The target is bacterial NrdH-redoxin.

Target sequence: MATAKKKQPRVIIFTTPTCTYCRAAKRYLRQRGIRFKDVDVSRDPAAARDMVRRSGQSGVPVLDIGGKIVVGFNREKIDRLLGLK

Starting minibinder sequence: SKKEKEKARKDYKEMLKVNKEIYKSIPNPSEELVKRYKEIEKLVKEREKKGIPPKNPENYKDAVEVYREEAKKASPKEKEETNKEFLEFMAQ

A model of the two together, with the target as the first chain:
């Protein structure tokens, strides 16, 4: 019988179609079985403004993990916020 | 700086090593992949020689390892798609 797992926090990744680090980040999340919402900021001006307001900069990727912002593909920070080590 | 150029060269050597590892694991690479592999290998070797740092040097290693890990688990068809995407990552 599996012990109760902590529910995964909500994960949103802000991306653009040409962002190579965004693709790497999404591959990483999939490798770890993490569900996420991909928000393409090039097609959603409101999302782009929200990303800039919350992250303090306009570059992608930006991850929102349970309300906490990670700028760029930073595996150590992502792992910590997700409890992956 | 000279320290940054030396680190950049080491980083590019790592990228080239991983790229070759993935490429050699593909039994029948498409003509498209063969051509792109050669183009990108030449491009990256030129950057290595000049010591031009890769984009986002603090984060590039995590991305490289993601592609290496993905390719290890991939079927032969998936390995080709993974290598194509990694080549575009390297080209940036």
């Amino acid at each position: 019988m599996a012990t109760a797992k902590k529910k995964q926090p909500r994960v949103i990744i802000f991306t653009t179609p040409t962002c190579t680090y965004c693709r790497a980040a999404k591959r990483y999340l999939r490798q770890r079985g993490i569900r996420f919402k991909d928000v393409d900021v090039s097609r959603d001006p409101a999302a782009a403004r929200d990303m800039v307001r919350r992250s303090g900069q306009s570059g992608v990727p930006v991850l929102d993990i349970g309300g906490k912002i990670v700028v760029g593909f930073n595996r150590e920070k992502i792992d910590r916020l997700l409890g992956l080590k | 700086s000279k320290k940054e150029k030396e680190k950049a060269r080491k980083d590019y050597k790592e990228m080239l090593k991983v790229n070759k590892e993935i490429y050699k694991s593909i039994p029948n690479p498409s003509e498209e992949l063969v051509k792109r592999y050669k183009e990108i290998e030449k491009l990256v070797k030129e950057r290595e020689k000049k010591g031009i740092p890769p984009k986002n040097p603090e984060n590039y290693k995590d991305a490289v390892e993601v592609y290496r890990e993905e390719a290890k688990k991939a079927s032969p068809k998936e390995k080709e798609e993974t290598n194509k995407e990694f080549l575009e990552f390297m080209a940036q």

Every structure and binding outcome here comes from computation, and none has been measured.

## Candidate 1: Tyr60

We begin with serine in place of Tyr60, a residue in the binder's third helix that only grazes the target's Tyr21. Predicted affinity falls, and we keep the starting design.

The variant has no dependable bound structure. With so little direct contact to lose, one possibility is that the tyrosine ring helps support this part of the binder.

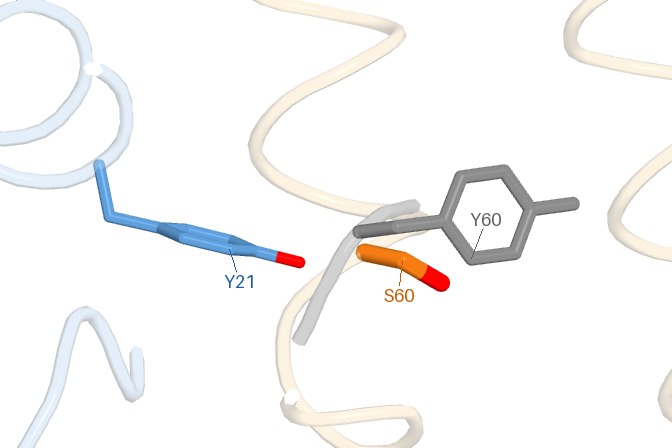
Serine in place of the binder's Tyr60 near the target's Tyr21, with the old side chain in gray, the new one in orange and target residues in blue. Each close-up shows one of several predicted models, with close polar atoms joined by dashes; some don't hold up in repeat predictions, and the text doesn't count them.

## Candidate 2: Val64 and Thr82

Now two swaps together: serine in place of Val64, and isoleucine in place of Thr82. The binder's Val64, in helix 3, has no consistent contact with the target, while Thr82, in helix 4, brushes the target's Arg27. This candidate scores below the starting design and is set aside.

Its placement on the target is uncertain, and from the pair alone we cannot tell which swap is responsible.

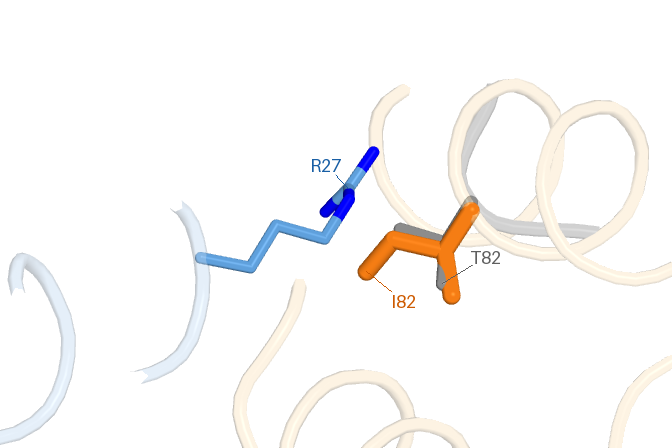
Isoleucine in place of the binder's Thr82, overlaid on the earlier design's pose beside the target's Arg27.

## Candidate 3: Ala63

Here we have lysine in place of Ala63, whose methyl group rests against the target's Tyr21 and Phe73 from helix 3. The result is expected to be a weaker binder, so the starting design stays.

No convincing complex emerges. Lysine is long and charged, and a spot against aromatic rings probably offers it too little room and too little water.

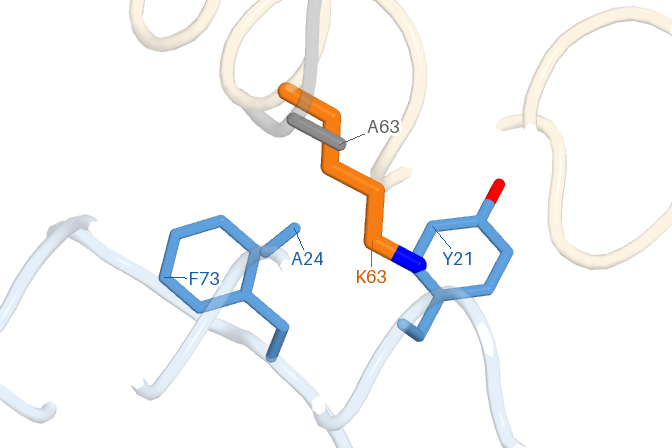
Lysine in place of the binder's Ala63, overlaid on the earlier pose with the target's Tyr21, Ala24 and Phe73.

## Candidate 4: Gln92

At the binder's C-terminus, consider leucine in place of Gln92. The glutamine hydrogen-bonds to the target's Thr20 and lies against its Tyr21. With this swap, predicted affinity drops, and we leave it behind.

The binding arrangement becomes unclear. A leucine side chain cannot form hydrogen bonds, which suggests that polarity is useful at this end of the interface.

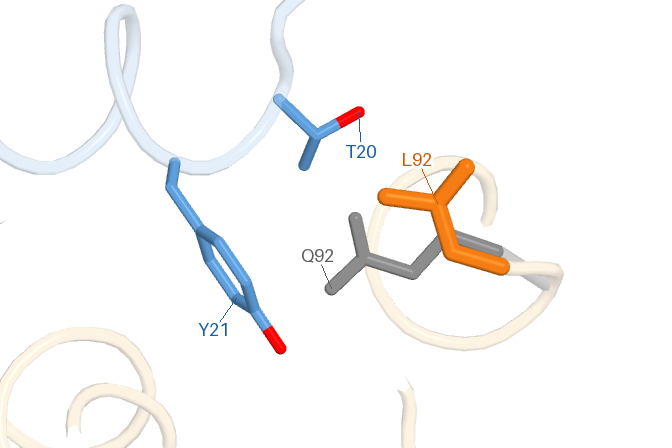
Leucine in place of the binder's Gln92, with the target's Thr20 and Tyr21.

## Candidate 5: Tyr60 and Glu88

This candidate combines serine in place of Tyr60 with aspartate in place of Glu88, in helix 4. The old residues make only glancing contact, with the target's Tyr21 and Thr20 respectively. It scores below the starting design, which we retain.

Again the complex is poorly defined. Since Ser60 already does badly alone in this background, we learn little about shortening the acid at 88.

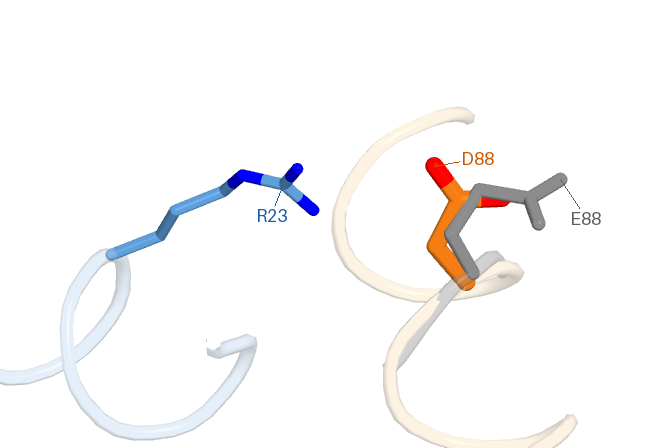
Aspartate in place of the binder's Glu88, overlaid on the earlier pose near the target's Arg23.

## Candidate 6: Thr82

Next comes isoleucine in place of Thr82 by itself, at the helix 4 position that skims the target's Arg27. Predicted affinity rises, and this becomes the best design so far.

The isoleucine touches Arg27 just as lightly, so the contacts don't explain the gain. It may suit the helix or the binder's own packing better. We can also now infer that Ser64 is the likely liability in candidate 2.

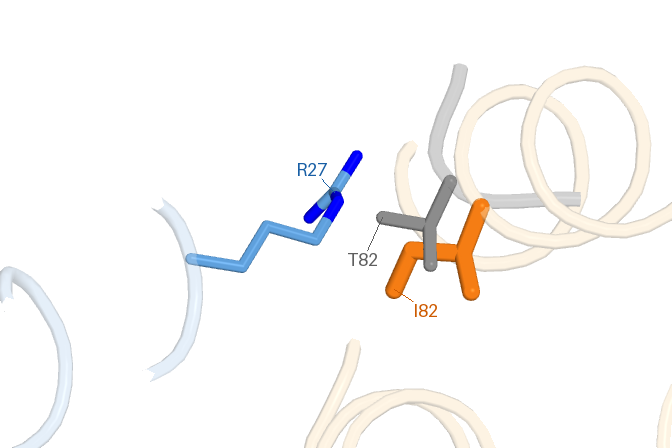
Isoleucine in place of the binder's Thr82, beside the target's Arg27.

## Candidate 7: Glu85

Carrying Ile82 forward, we look at aspartate in place of Glu85. This helix 4 glutamate leans on the target's Arg23 and forms a salt bridge with its Arg27. Predicted affinity is about unchanged, so the glutamate stays.

Aspartate preserves the salt bridge and packs against Arg27 instead of Arg23. In this background, the shorter acid apparently reaches far enough to do a similar job.

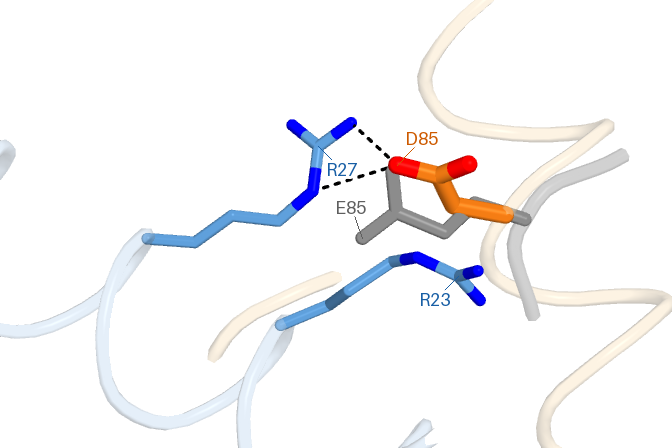
Aspartate in place of the binder's Glu85, with the target's Arg23 and Arg27.

## Candidate 8: Tyr67

Back in helix 3, take glutamate in place of Tyr67, whose ring lies over the target's Ala24 and Arg27. This candidate is expected to be a much weaker binder than the best design so far, and it goes no further.

The prediction yields no reliable docking. An acid might look attractive near an arginine, but the likely cost is the broad ring surface that covers the alanine and the arginine's hydrocarbon stem.

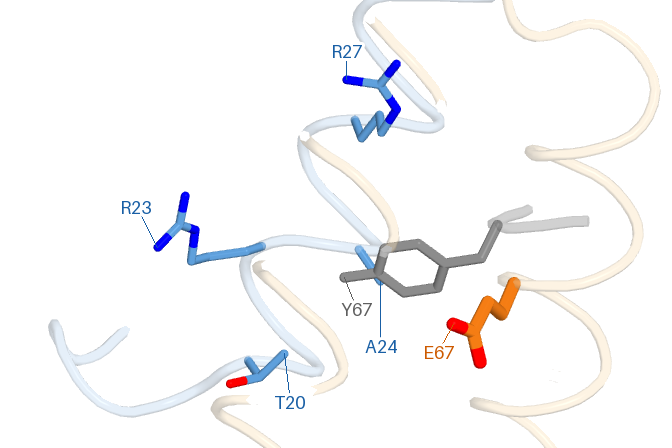
Glutamate in place of the binder's Tyr67, with the target's Thr20, Arg23, Ala24 and Arg27.

## Candidate 9: Glu65

The swap here is proline in place of Glu65, a helix 3 residue in marginal contact with the target's Arg75. It scores below the best design so far and is dropped.

Proline keeps that marginal contact. However, it lacks the backbone NH that a helix needs, so it may distort the segment carrying much of the interface. Losing a negative charge near the arginine could also contribute.

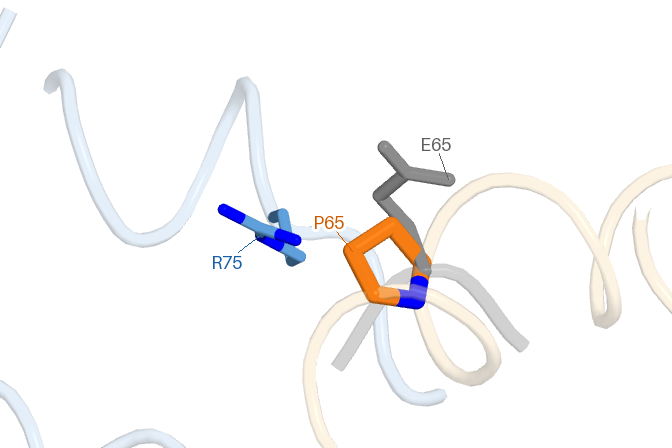
Proline in place of the binder's Glu65, near the target's Arg75.

## Candidate 10: Val66 and Tyr67

Two neighbors change together, with methionine in place of Val66 and glutamine in place of Tyr67. The valine nestles against the target's Arg27, Tyr28 and Phe73, and the tyrosine covers its Ala24 and Arg27. Predicted affinity falls sharply, and neither swap is kept.

There is no trustworthy complex to inspect. Losing the ring at 67 echoes candidate 8, but the longer methionine might also crowd its site, and we cannot separate the effects.

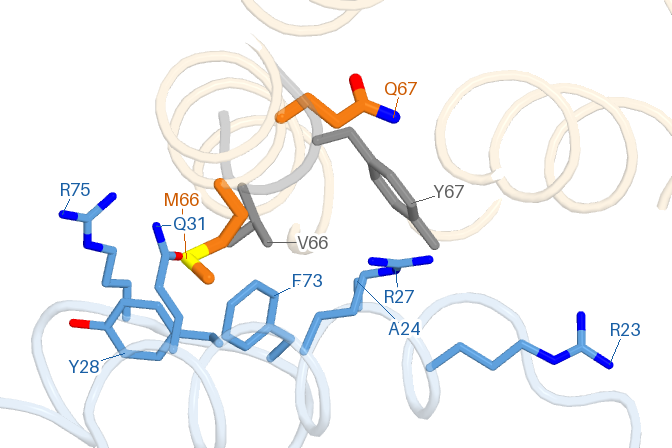
Methionine and glutamine in place of the binder's Val66 and Tyr67, overlaid on the earlier pose with target residues including Ala24, Arg27, Tyr28 and Phe73.

## Candidate 11: Val66 and Phe89

Now we have phenylalanine in place of Val66 and tyrosine in place of Phe89. The valine meets the target's Arg27, Tyr28 and Phe73, while Phe89, in helix 4, sits against its Thr20 and Tyr21. The pair scores far below the best design so far and is discarded.

The binder finds no well-defined position on the target. A ring at 66 may be too bulky, or the added hydroxyl at 89 may be awkward to bury. Either could account for the loss.

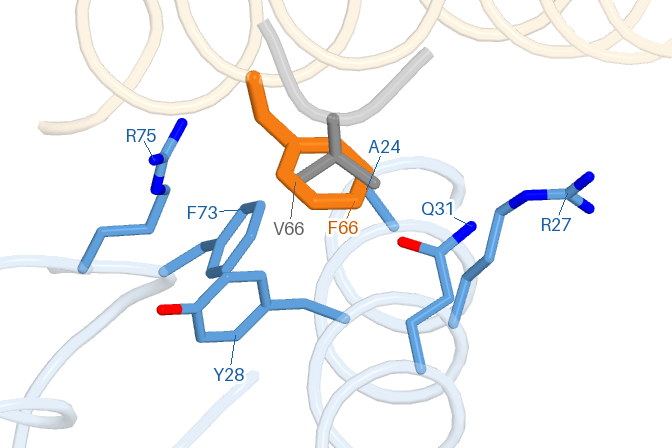
Phenylalanine in place of the binder's Val66, among target residues including Arg27, Tyr28 and Phe73.

## Candidate 12: Ala63

We return to the position facing the target's Tyr21 and Phe73, with valine in place of Ala63. This one is expected to be a stronger binder, and it takes over as the best design so far.

Valine maintains the aromatic contacts and also reaches the target's Ala24. Nearby, the binder's Asn59 gains a hydrogen bond to the backbone of Phe73, and its Asp62 gains a salt bridge with the target's Arg75. A little extra nonpolar bulk seems to fill a space that the long, charged lysine does not suit.

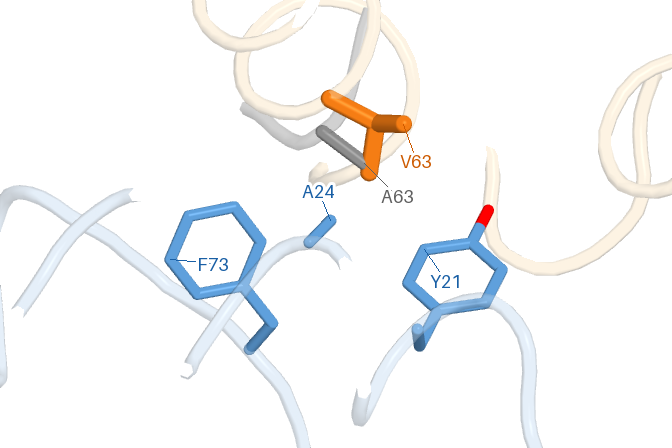
Valine in place of the binder's Ala63, with the target's Tyr21, Ala24 and Phe73.

## Candidate 13: Val18

With Val63 and Ile82 on board, we move to helix 1 for alanine in place of Val18, which has no persistent contact with the target. The candidate scores about level with the best design so far, and we keep the valine.

Alanine makes no lasting contact either. Presumably the binder tolerates this trimming away from the interface.

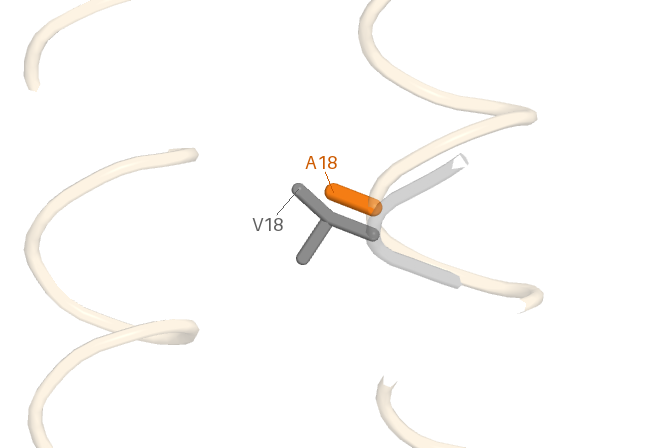
Alanine in place of the binder's Val18, with no target residue close enough to be drawn.

## Candidate 14: Pro57 and Tyr60

This pairing puts histidine in place of Pro57 and serine in place of Tyr60. The proline, in the loop before helix 3, has no regular target contact, and the tyrosine grazes the target's Tyr21. Up goes the predicted affinity, and both swaps join the best design so far.

His57 and Ser60 each touch Tyr21 only lightly, which hardly explains the improvement. Recall that serine at 60 does poorly in the starting design. Histidine might compensate by changing the loop, but Val63 and Ile82 are also present now, so we cannot credit either new swap alone.

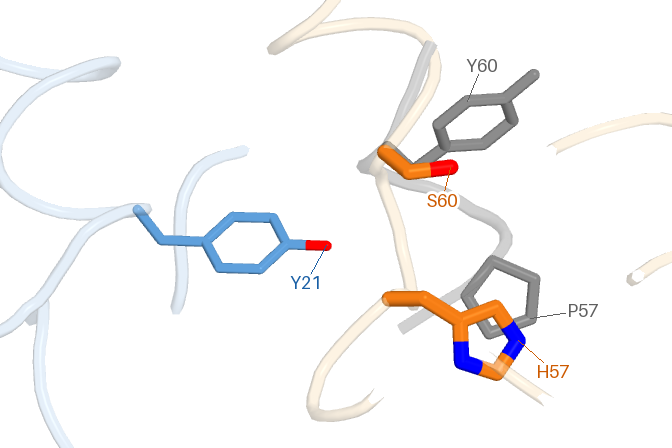
Histidine and serine in place of the binder's Pro57 and Tyr60, near the target's Tyr21.

## Candidate 15: Glu85

On this updated background, we revisit aspartate in place of Glu85. The glutamate still rests on the target's Arg23 and pairs with its Arg27. This time predicted affinity falls, so glutamate remains.

Aspartate forms salt bridges with both arginines and packs against Arg27, while the binder's Asn59 picks up packing with the target's Phe73. These contacts don't account for the decline. A swap that is neutral in one design can be costly in another, even when it appears to add interactions.

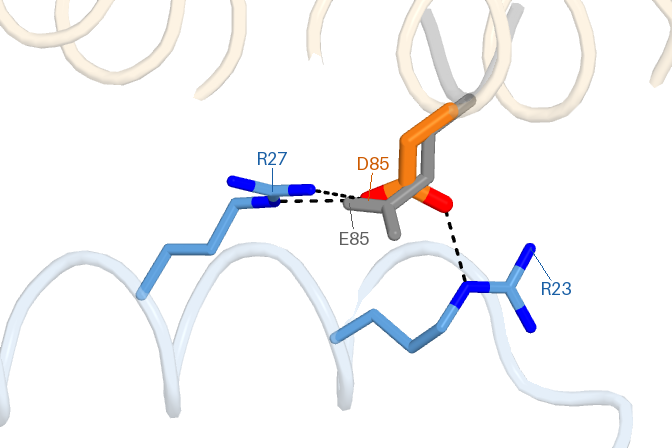
Aspartate in place of the binder's Glu85, shown with the target's Arg23 and Arg27.

## Candidate 16: Glu69

Further along helix 3, we have tyrosine in place of Glu69, which just reaches the target's Gln31. Predicted affinity holds roughly steady, and the swap is not adopted.

The ring does settle against Gln31. Perhaps that added packing is worth little at the edge of the site, or is offset by the lost charge.

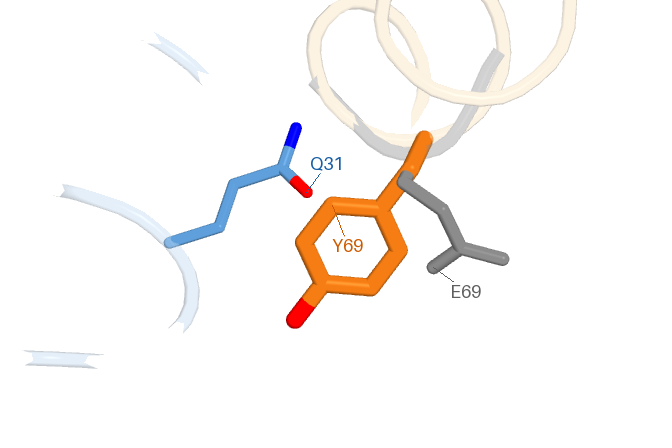
Tyrosine in place of the binder's Glu69, beside the target's Gln31.

## Candidate 17: Glu58

In the loop before helix 3, consider alanine in place of Glu58, a residue that brushes the target's Tyr21. It scores much the same as the best design so far, which stands.

Alanine has no sustained contact with the target, suggesting that the glutamate's light touch contributes little.

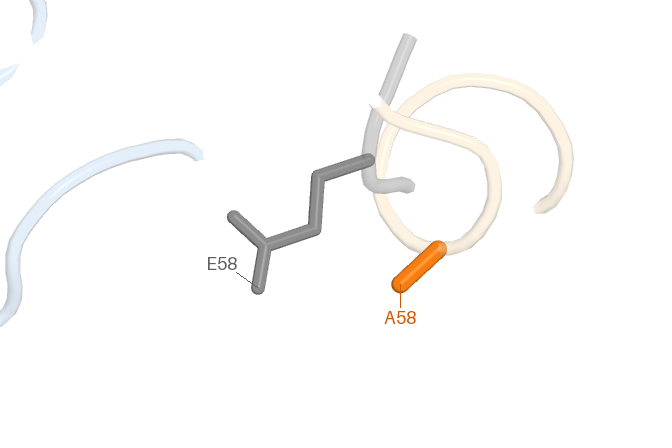
Alanine in place of the binder's Glu58, with no target residue near enough to appear.

## Candidate 18: Glu70

Here the swap is arginine in place of Glu70. From helix 3, the glutamate packs against the target's Arg27 and Gln31, with a salt bridge to the former and a hydrogen bond to the latter. We expect a far weaker binder from this change, so Glu70 stays.

No credible bound arrangement is found. Reversing the charge probably replaces attraction to Arg27 with repulsion, on a surface already rich in arginine.

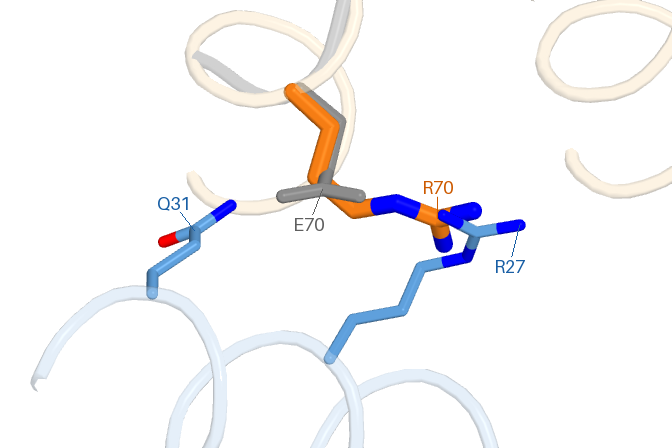
Arginine in place of the binder's Glu70, overlaid on the earlier pose with the target's Arg27 and Gln31.

## Candidate 19: Val66

Now take threonine in place of Val66. The valine packs against the target's Arg27, Tyr28 and Phe73, and its backbone hydrogen-bonds to the target's Gln31. The candidate scores above the best design so far, and we carry it forward.

Threonine stays against Arg27 and Tyr28, gives up the Phe73 and Gln31 contacts, and hydrogen-bonds to the target's Arg75. The binder's Glu69 also gains a hydrogen bond to Gln31 and a salt bridge with Arg75. Threonine has nearly valine's shape, so it plausibly preserves the fit while adding a useful hydroxyl.

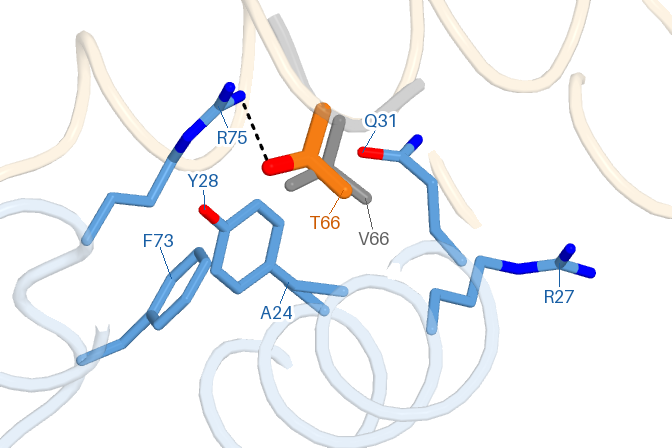
Threonine in place of the binder's Val66, among target residues including Arg27, Tyr28, Gln31 and Arg75.

## What this target wants

Candidate 19 is the overall best, differing from the start by His57, Ser60, Val63, Thr66 and Ile82. It is expected to be a much stronger binder than the starting design, and its interface is predicted with confidence.

Final sequence: SKKEKEKARKDYKEMLKVNKEIYKSIPNPSEELVKRYKEIEKLVKEREKKGIPPKNHENSKDVVETYREEAKKASPKEKEEINKEFLEFMAQ

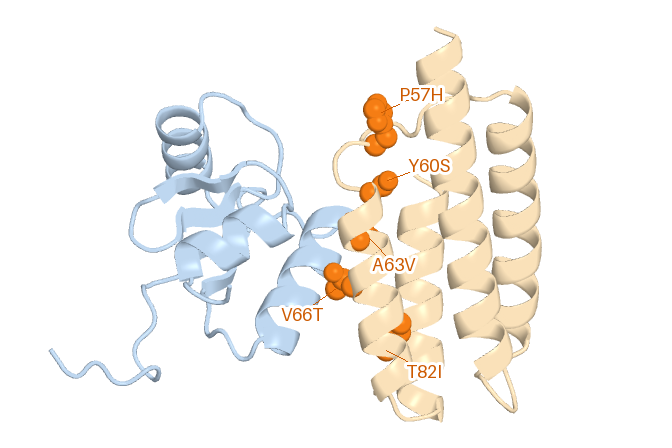
The whole final complex, with the target in pale blue, the binder in pale orange and side chains that differ from the start as orange spheres.

The predictions favor a binder whose helix 3 lays closely fitting side chains across the target. Position 63 prefers a compact nonpolar residue, valine, against the target's Tyr21, Ala24 and Phe73. Position 66 favors threonine, which packs against the target's Arg27 and Tyr28 while hydrogen-bonding to its Arg75. Position 67 appears to need its aromatic ring over Ala24 and Arg27.

Around that center, the modelled interface pairs acids with arginines. The binder's Glu70 and Glu85 engage the target's Arg27, and its Asp62 and Glu69 meet Arg75, with Glu69 and Glu70 also hydrogen-bonding to the target's Gln31. The binder's Phe89 covers the target's Thr20 and Tyr21, and a polar Gln92 bonds to Thr20. In the binder's loop, the Asn56 backbone bonds to Tyr21 and Asn59 to the backbone of Phe73, although neither asparagine is varied here. Ile82 and the His57 and Ser60 pair are favored for reasons their contacts leave open.

The predictions argue against lysine at 63, arginine at 70, proline at 65, leucine at 92 and loss of the ring at 67. Aspartate at 85 is at best neutral. Serine at 64 and larger side chains at 66 are also suspect, though they appear only alongside other swaps. Above all, they favor a snug, compact center, the ring at 67, and negative charge facing the target's arginines.